Biochemist: A lone histidine sits on a strand of our target, a bacterial YjzC family protein, with glutamates close by. The binder is a nanobody.

The target reads: MPIGARYKTGEKSPANAYYKWVEYTDGTKTPLPTNEEMKIHLETDETFPPINSCDKGAIWEMTSYE

The starting design reads: QVQLVESGGSLVQPGGSLRLSCAASGRTDSIRDVGWFRQAPGKEREFVAAIRWSTGRTNYADSAKGRFTLSRDNTKNTVYLQMNSLKPDDTAVYYCAAITIYIRDYSAEYFNYWGQGTQVTVSS

In silico complex, binder last:
Amino acid sequence: MPIGARYKTGEKSPANAYYKWVEYTDGTKTPLPTNEEMKIHLETDETFPPINSCDKGAIWEMTSYE
Amino acid sequence: QVQLVESGGSLVQPGGSLRLSCAASGRTDSIRDVGWFRQAPGKEREFVAAIRWSTGRTNYADSAKGRFTLSRDNTKNTVYLQMNSLKPDDTAVYYCAAITIYIRDYSAEYFNYWGQGTQVTVSS
């Protein structure tokens, strides 16, 4: 089920889609990402990024197809 | 950390064609999208076209569709804006700009880096 599916930093996006940040790969939720980092758009085969403001791996959840 | 240098602006007659270039340097691995904006005297900057760096997927403003083509050189950190069927209303300073964050919103406020601009004048 692609919408609601979760992916981590380093994985490939399966679609042209929008994603929201859920938590860090270390299980924490602090510090919060910046507003610009909370939601991202990735195209098929693009790599899920970390949160650059704190240099932490991230868990991303698909919210919609493009 | 990313530098953008435009070139190719010129005076051309209506109906003519022009190709603009934007060379990127520095931390180019941080680029997500590169695009073109233009600004005519007394007007706000307006979006023209953008390309997703990793995929080559392009997006155009309505004013550019069918006349302008944005492309990327696979071997260089350079994008090209091919402008055909130029009209006096296309007269503006054209700016290359880059987004380094993962947003699909081509409002100028999200572009982190800007070139110096290159003048395009379409006049008889």

How do they meet?

Structural biologist: That histidine is His41, numbering each chain sequentially rather than by an antibody scheme. The binder's CDR3 loop lies against its strand, while CDR2 faces the target's Glu43 and Glu46. All structures and binding changes here are computed predictions, not measurements.

Biochemist: What does tyrosine in place of the binder's Ser54 do?

Structural biologist: This CDR2 serine rests against the target's Glu46 and hydrogen-bonds to it. Predicted binding is far weaker than for the starting design, our running best. The mutant has no reliable placement, but a bulky ring probably cannot put its hydroxyl where serine does.

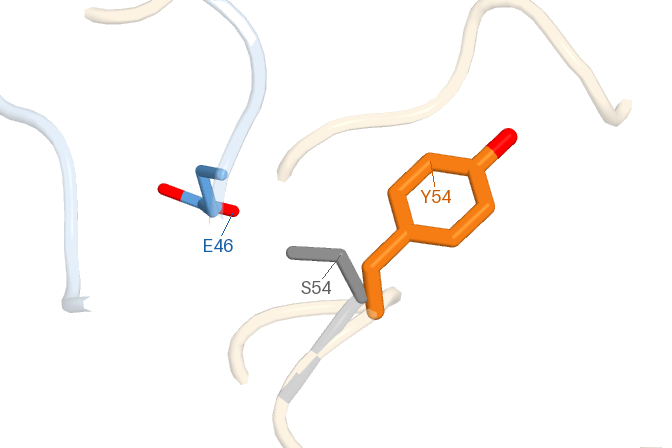
Tyrosine (orange) in place of Ser54 (gray), overlaid on the earlier pose beside target Glu46 (blue). Each close-up shows one of several predicted models, with close polar atoms joined by dashes; a bond that most other predictions lack is treated as absent in the text.

Biochemist: And glutamate in place of Tyr102, with asparagine in place of Ile103?

Structural biologist: In CDR3, Tyr102 nestles against the target's Ile40, Leu42 and Pro49 and shares a backbone hydrogen bond with His41; Ile103 only grazes target Glu36. The pair greatly underperforms the running best in silico, leaving the docking uncertain. A charge on that nonpolar patch may be costly, though either mutation could contribute.

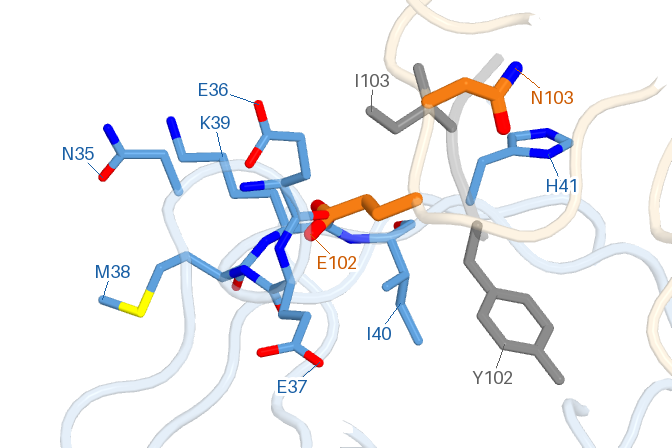
Glutamate and asparagine in place of Tyr102 and Ile103, overlaid on the earlier pose near target Glu36, Ile40 and His41.

Biochemist: What about methionine in place of Arg52, plus asparagine in place of Ile101?

Structural biologist: Arg52 in CDR2 hydrogen-bonds to target His41, leans on Glu43 and forms a salt bridge with Glu46. Ile101 in CDR3 touches Glu36 on a target helix. Together the mutations are predicted to destabilize the complex severely. No dependable pose emerges; lost charge pairing, lost packing or both may be responsible.

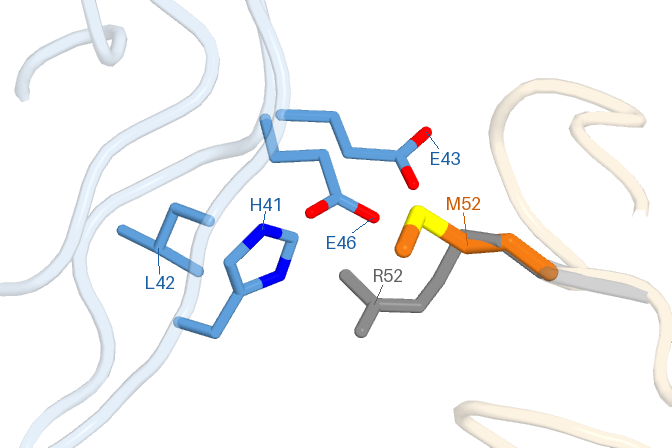
Methionine in place of Arg52, overlaid on the earlier pose near target His41, Glu43 and Glu46.

Biochemist: Suppose we have serine in place of Tyr102 and leucine in place of Ile103?

Structural biologist: The tyrosine covers the nonpolar patch, while the isoleucine hardly reaches the target. This combination is predicted to diminish binding. Its contacts are unresolved, but serine is plausibly too small to cover the patch, and leucine's share is unknown.

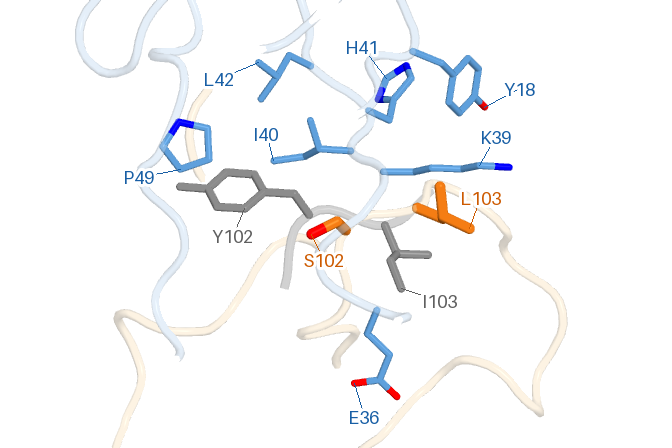
Serine and leucine in place of Tyr102 and Ile103, near target Glu36, Ile40, Leu42 and Pro49.

Biochemist: How does leucine in place of Arg104 fare?

Structural biologist: This CDR3 arginine lies against target His41 and pairs with Glu43. The mutant underperforms in silico and cannot be positioned with confidence. I suspect these acidic surroundings favor a positive charge.

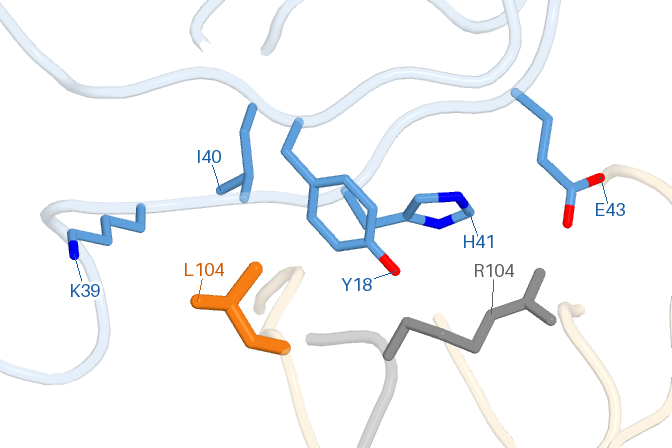
Leucine in place of Arg104, near target His41 and Glu43.

Biochemist: And glutamate in place of Asp33?

Structural biologist: Asp33, in CDR1, has no consistent target contact. Predicted binding is weaker with glutamate, and the pose is uncertain. The contacts don't explain this loss.

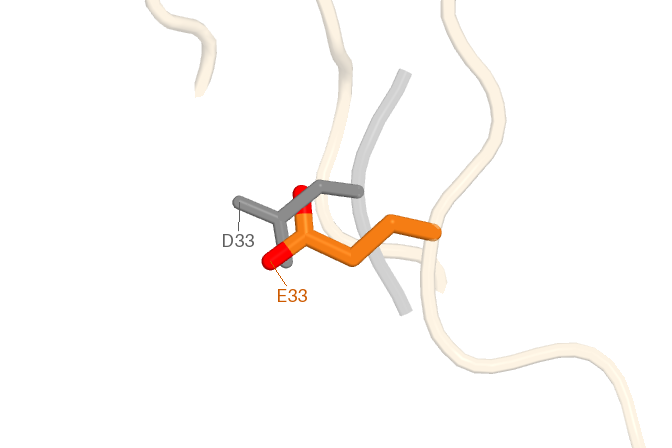
Glutamate in place of Asp33, with no target residue close enough to draw.

Biochemist: What happens with arginine in place of Thr55 and lysine in place of Tyr102?

Structural biologist: Thr55 in CDR2 hydrogen-bonds to target Glu43 and touches Glu46, while Tyr102 occupies the nonpolar patch. In silico, the mutant underperforms by a wide margin, with no clear docking. Lysine may suit that patch poorly, but this pair cannot separate the two effects.

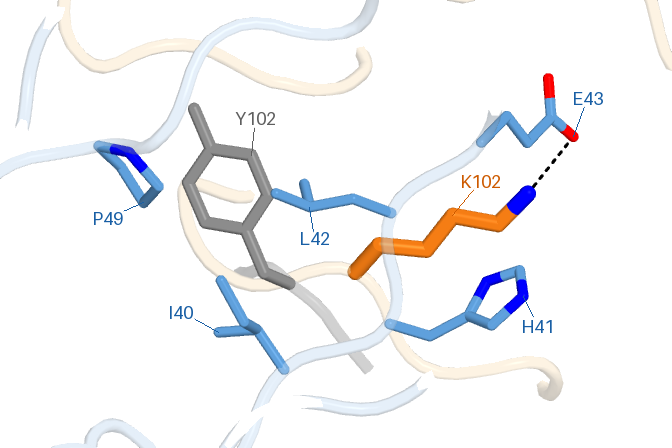
Lysine in place of Tyr102, near target Ile40, Leu42 and Pro49.

Biochemist: What of proline in place of Arg52?

Structural biologist: That removes the arginine linking target His41 and Glu46, and is predicted to diminish binding sharply. The new arrangement is unclear. Proline lacks the charge and reach, and might also distort the loop.

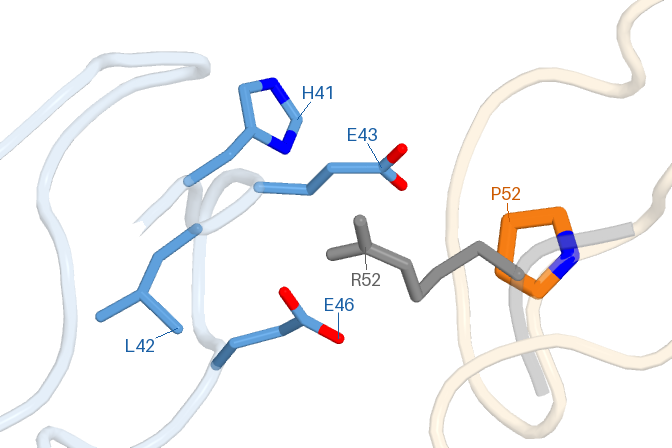
Proline in place of Arg52, overlaid on the earlier pose near target His41, Glu43 and Glu46.

Biochemist: And threonine in place of Ser54?

Structural biologist: Serine supplies a hydrogen bond to target Glu46. The mutation is predicted to destabilize the complex, and gives no trustworthy pose. Threonine keeps a hydroxyl but adds a methyl group, so, taken with tyrosine, it suggests little spare room here.

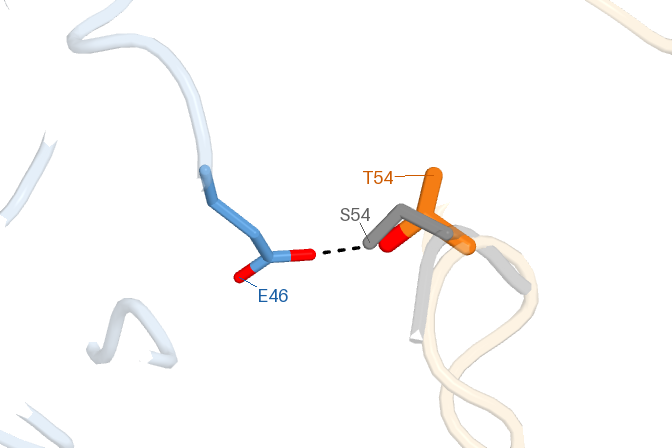
Threonine in place of Ser54, beside target Glu46.

Biochemist: How about tyrosine in place of Arg104?

Structural biologist: The arginine contacts target His41 and Glu43. With tyrosine, predicted binding is weaker and the contacts are undetermined. A ring could stack on histidine but, like leucine, cannot form a salt bridge, which again points to charge.

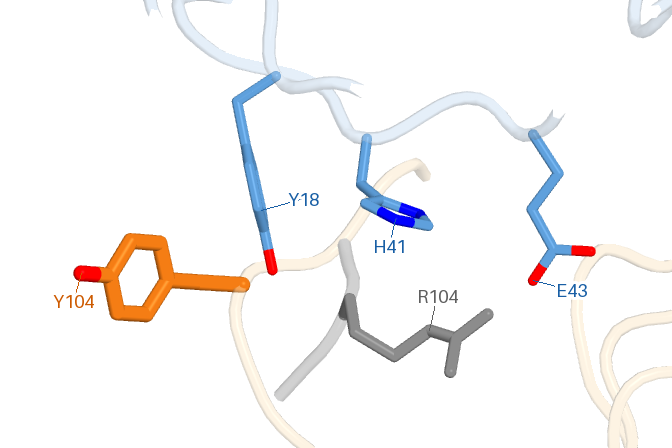
Tyrosine in place of Arg104, overlaid on the earlier pose near target Tyr18, His41 and Glu43.

Biochemist: And asparagine in place of Arg52?

Structural biologist: Here the arginine reaches target His41, Glu43 and Glu46. The mutant heavily underperforms in silico and finds no convincing placement. All three neutral replacements accompany large losses, suggesting that the position needs a long, positive side chain.

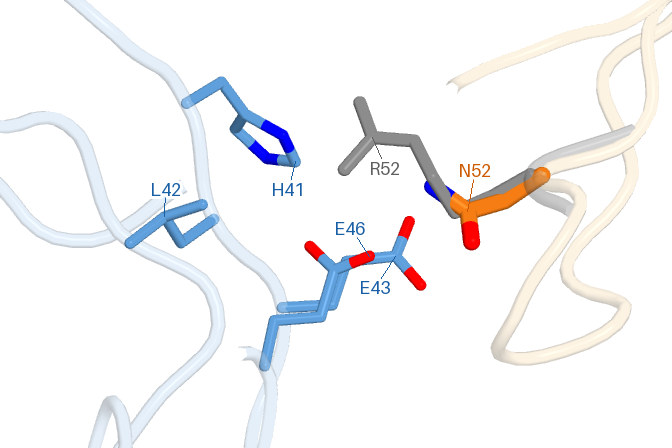
Asparagine in place of Arg52, overlaid on the earlier pose near target His41, Glu43 and Glu46.

Biochemist: What comes of arginine in place of Thr55 with methionine in place of Ile99?

Structural biologist: Thr55 touches target Glu43 and Glu46; Ile99 in CDR3 has no regular partner on the target. The pair is predicted to boost binding and becomes the running best. Arg55 merely brushes target Thr44, Asp45 and Glu46, and Met99 makes no lasting contact, but the nanobody shifts.

In CDR1, Arg27 gains a salt bridge to target Asp55, while Arg32 pairs with Glu46 and hydrogen-bonds to the His41 backbone. In exchange, the binder's Ser54 loses its hydrogen bond to Glu46, Arg52 its packing against Glu43, and Arg57 its salt bridge to Glu66. Recruiting CDR1 may explain the gain, though neither mutation alone can be credited.

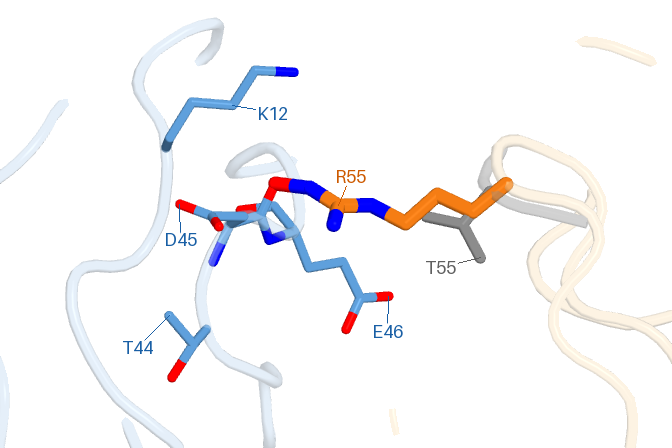
Arginine in place of Thr55, with the old binder overlaid on the new pose, near target Thr44, Asp45 and Glu46.

Biochemist: On that background, what does lysine in place of Arg104 do?

Structural biologist: Arg104 now lies against target His41 and Glu66, forming a salt bridge with the latter. Lysine outperforms it in silico and is carried forward. The partners stay the same, so contacts alone don't explain the gain; perhaps a slimmer cation fits more comfortably.

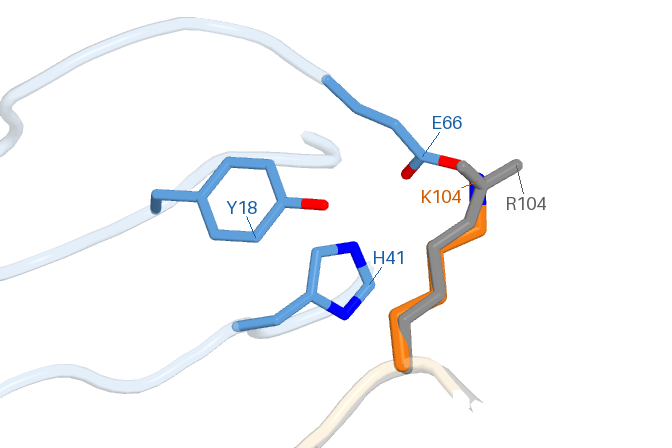
Lysine in place of Arg104, near target Tyr18, His41 and Glu66.

Biochemist: And glutamate in place of Arg27, with lysine in place of Arg55?

Structural biologist: In the running best, Arg27 pairs with target Asp55, and the binder's Arg55 hydrogen-bonds to the backbone of target Thr44. Predicted binding is much weaker, so neither mutation is kept. Glu27 has no stable contact, and Lys55 just skims target Asp45. Reversing the charge opposite an aspartate is a plausible cause, though not an isolated one.

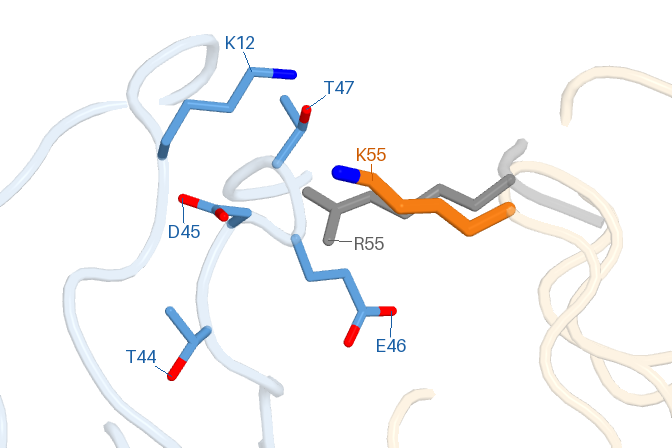
Lysine in place of Arg55, near target Thr44, Asp45 and Glu46.

Biochemist: What about tyrosine in place of Ile31?

Structural biologist: This CDR1 isoleucine makes no persistent target contact. The mutation is predicted to destabilize the complex greatly. Tyrosine makes none either, so the cause is unclear, although it might disturb the loop carrying Arg27 and Arg32.

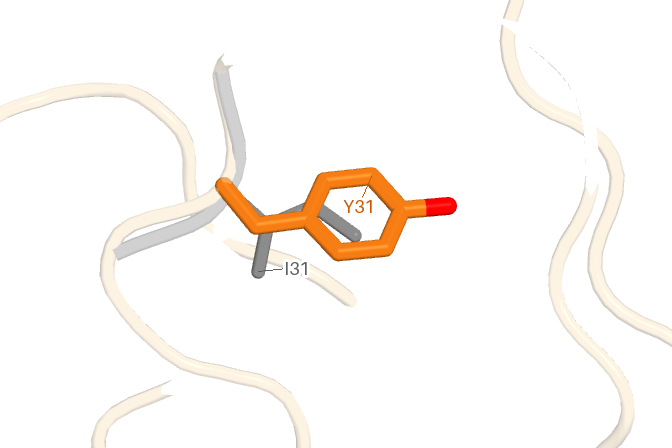
Tyrosine in place of Ile31, with no target residue near enough to show.

Biochemist: How does glutamine in place of Ser30 do alongside lysine in place of Arg55?

Structural biologist: Ser30 in CDR1 scarcely reaches target Asn52, and Arg55 bonds to the Thr44 backbone. Predicted binding is stronger, making this the running best. Gln30 settles against Asn52, while Lys55 only grazes Asp45. Glutamine's longer reach may help, but the credit belongs to the pair. Since lysine is tolerated here, Glu27 looks the likelier cause of the earlier loss.

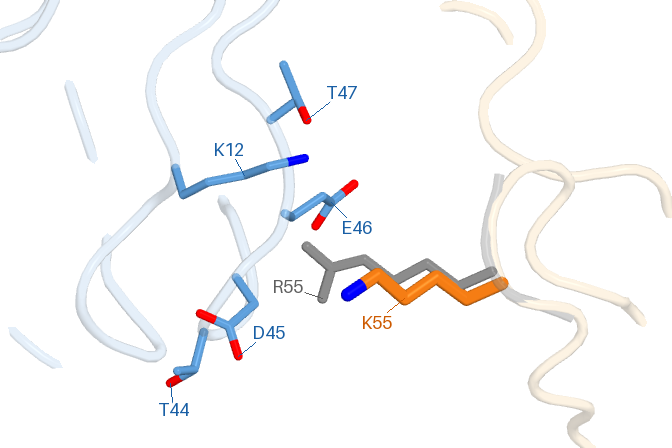
Lysine in place of Arg55, near target Lys12, Thr44 and Asp45.

Biochemist: And glutamate in place of Tyr102 by itself?

Structural biologist: The tyrosine now touches target Ile40, Leu42, Glu46 and Pro49, keeping its backbone bond to His41. This mutant underperforms drastically in silico, with no reliable pose. Glutamate probably sacrifices nonpolar packing while bringing a negative charge near Glu46.

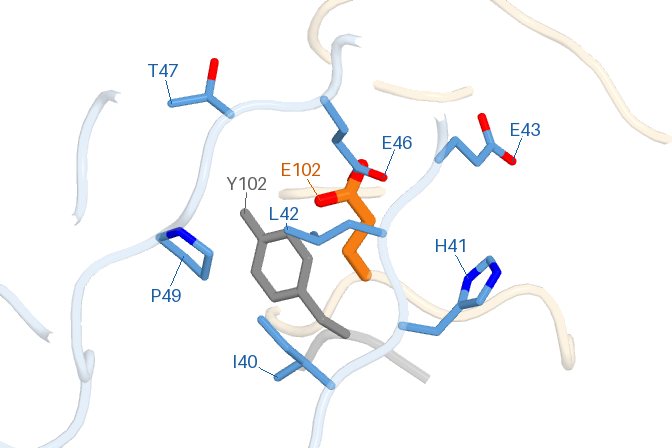
Glutamate in place of Tyr102, overlaid on the earlier pose near target Ile40, Leu42, Glu46 and Pro49.

Biochemist: Which design is best overall?

Structural biologist: The one with glutamine in place of Ser30, lysine in place of Thr55, methionine in place of Ile99 and lysine in place of Arg104. It far outperforms the start in silico, and its interface is confidently predicted.

Its sequence is: QVQLVESGGSLVQPGGSLRLSCAASGRTDQIRDVGWFRQAPGKEREFVAAIRWSKGRTNYADSAKGRFTLSRDNTKNTVYLQMNSLKPDDTAVYYCAAMTIYIKDYSAEYFNYWGQGTQVTVSS

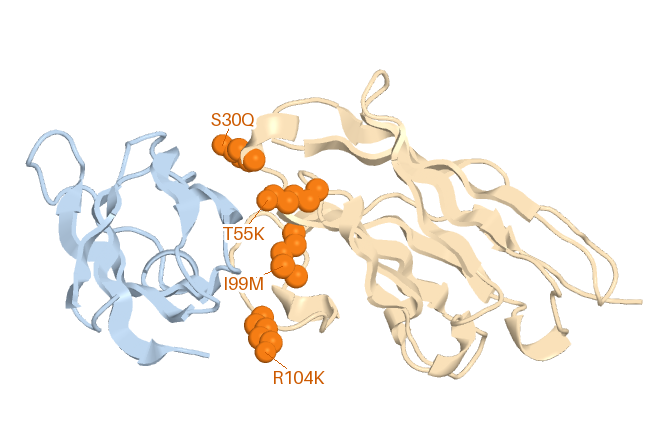
The final complex, with the target pale blue, the binder pale orange and side chains that differ from the start as orange spheres.

Biochemist: So what does this target want from a binder?

Structural biologist: The predictions favor an aromatic anchor surrounded by positive charges. The binder's Tyr102 covers target Ile40, Leu42 and Pro49 and bonds backbone to backbone with His41. Around it, binder cations meet target acids: Arg27 with Asp55, Arg32 with Glu46, Arg52 with Glu43 and Glu46, Arg57 with Glu43, and Lys104 with Glu66. The binder's Gln30 and Thr100 engage target Asn52, and Ile101 rests on Glu36.

They disfavor small or charged replacements for Tyr102, neutral residues at binder positions 52 and 104, and probably an acid at 27. Larger side chains at 54 fare poorly in the starting pose, and binder positions 31 and 33 deserve caution even without steady target contacts.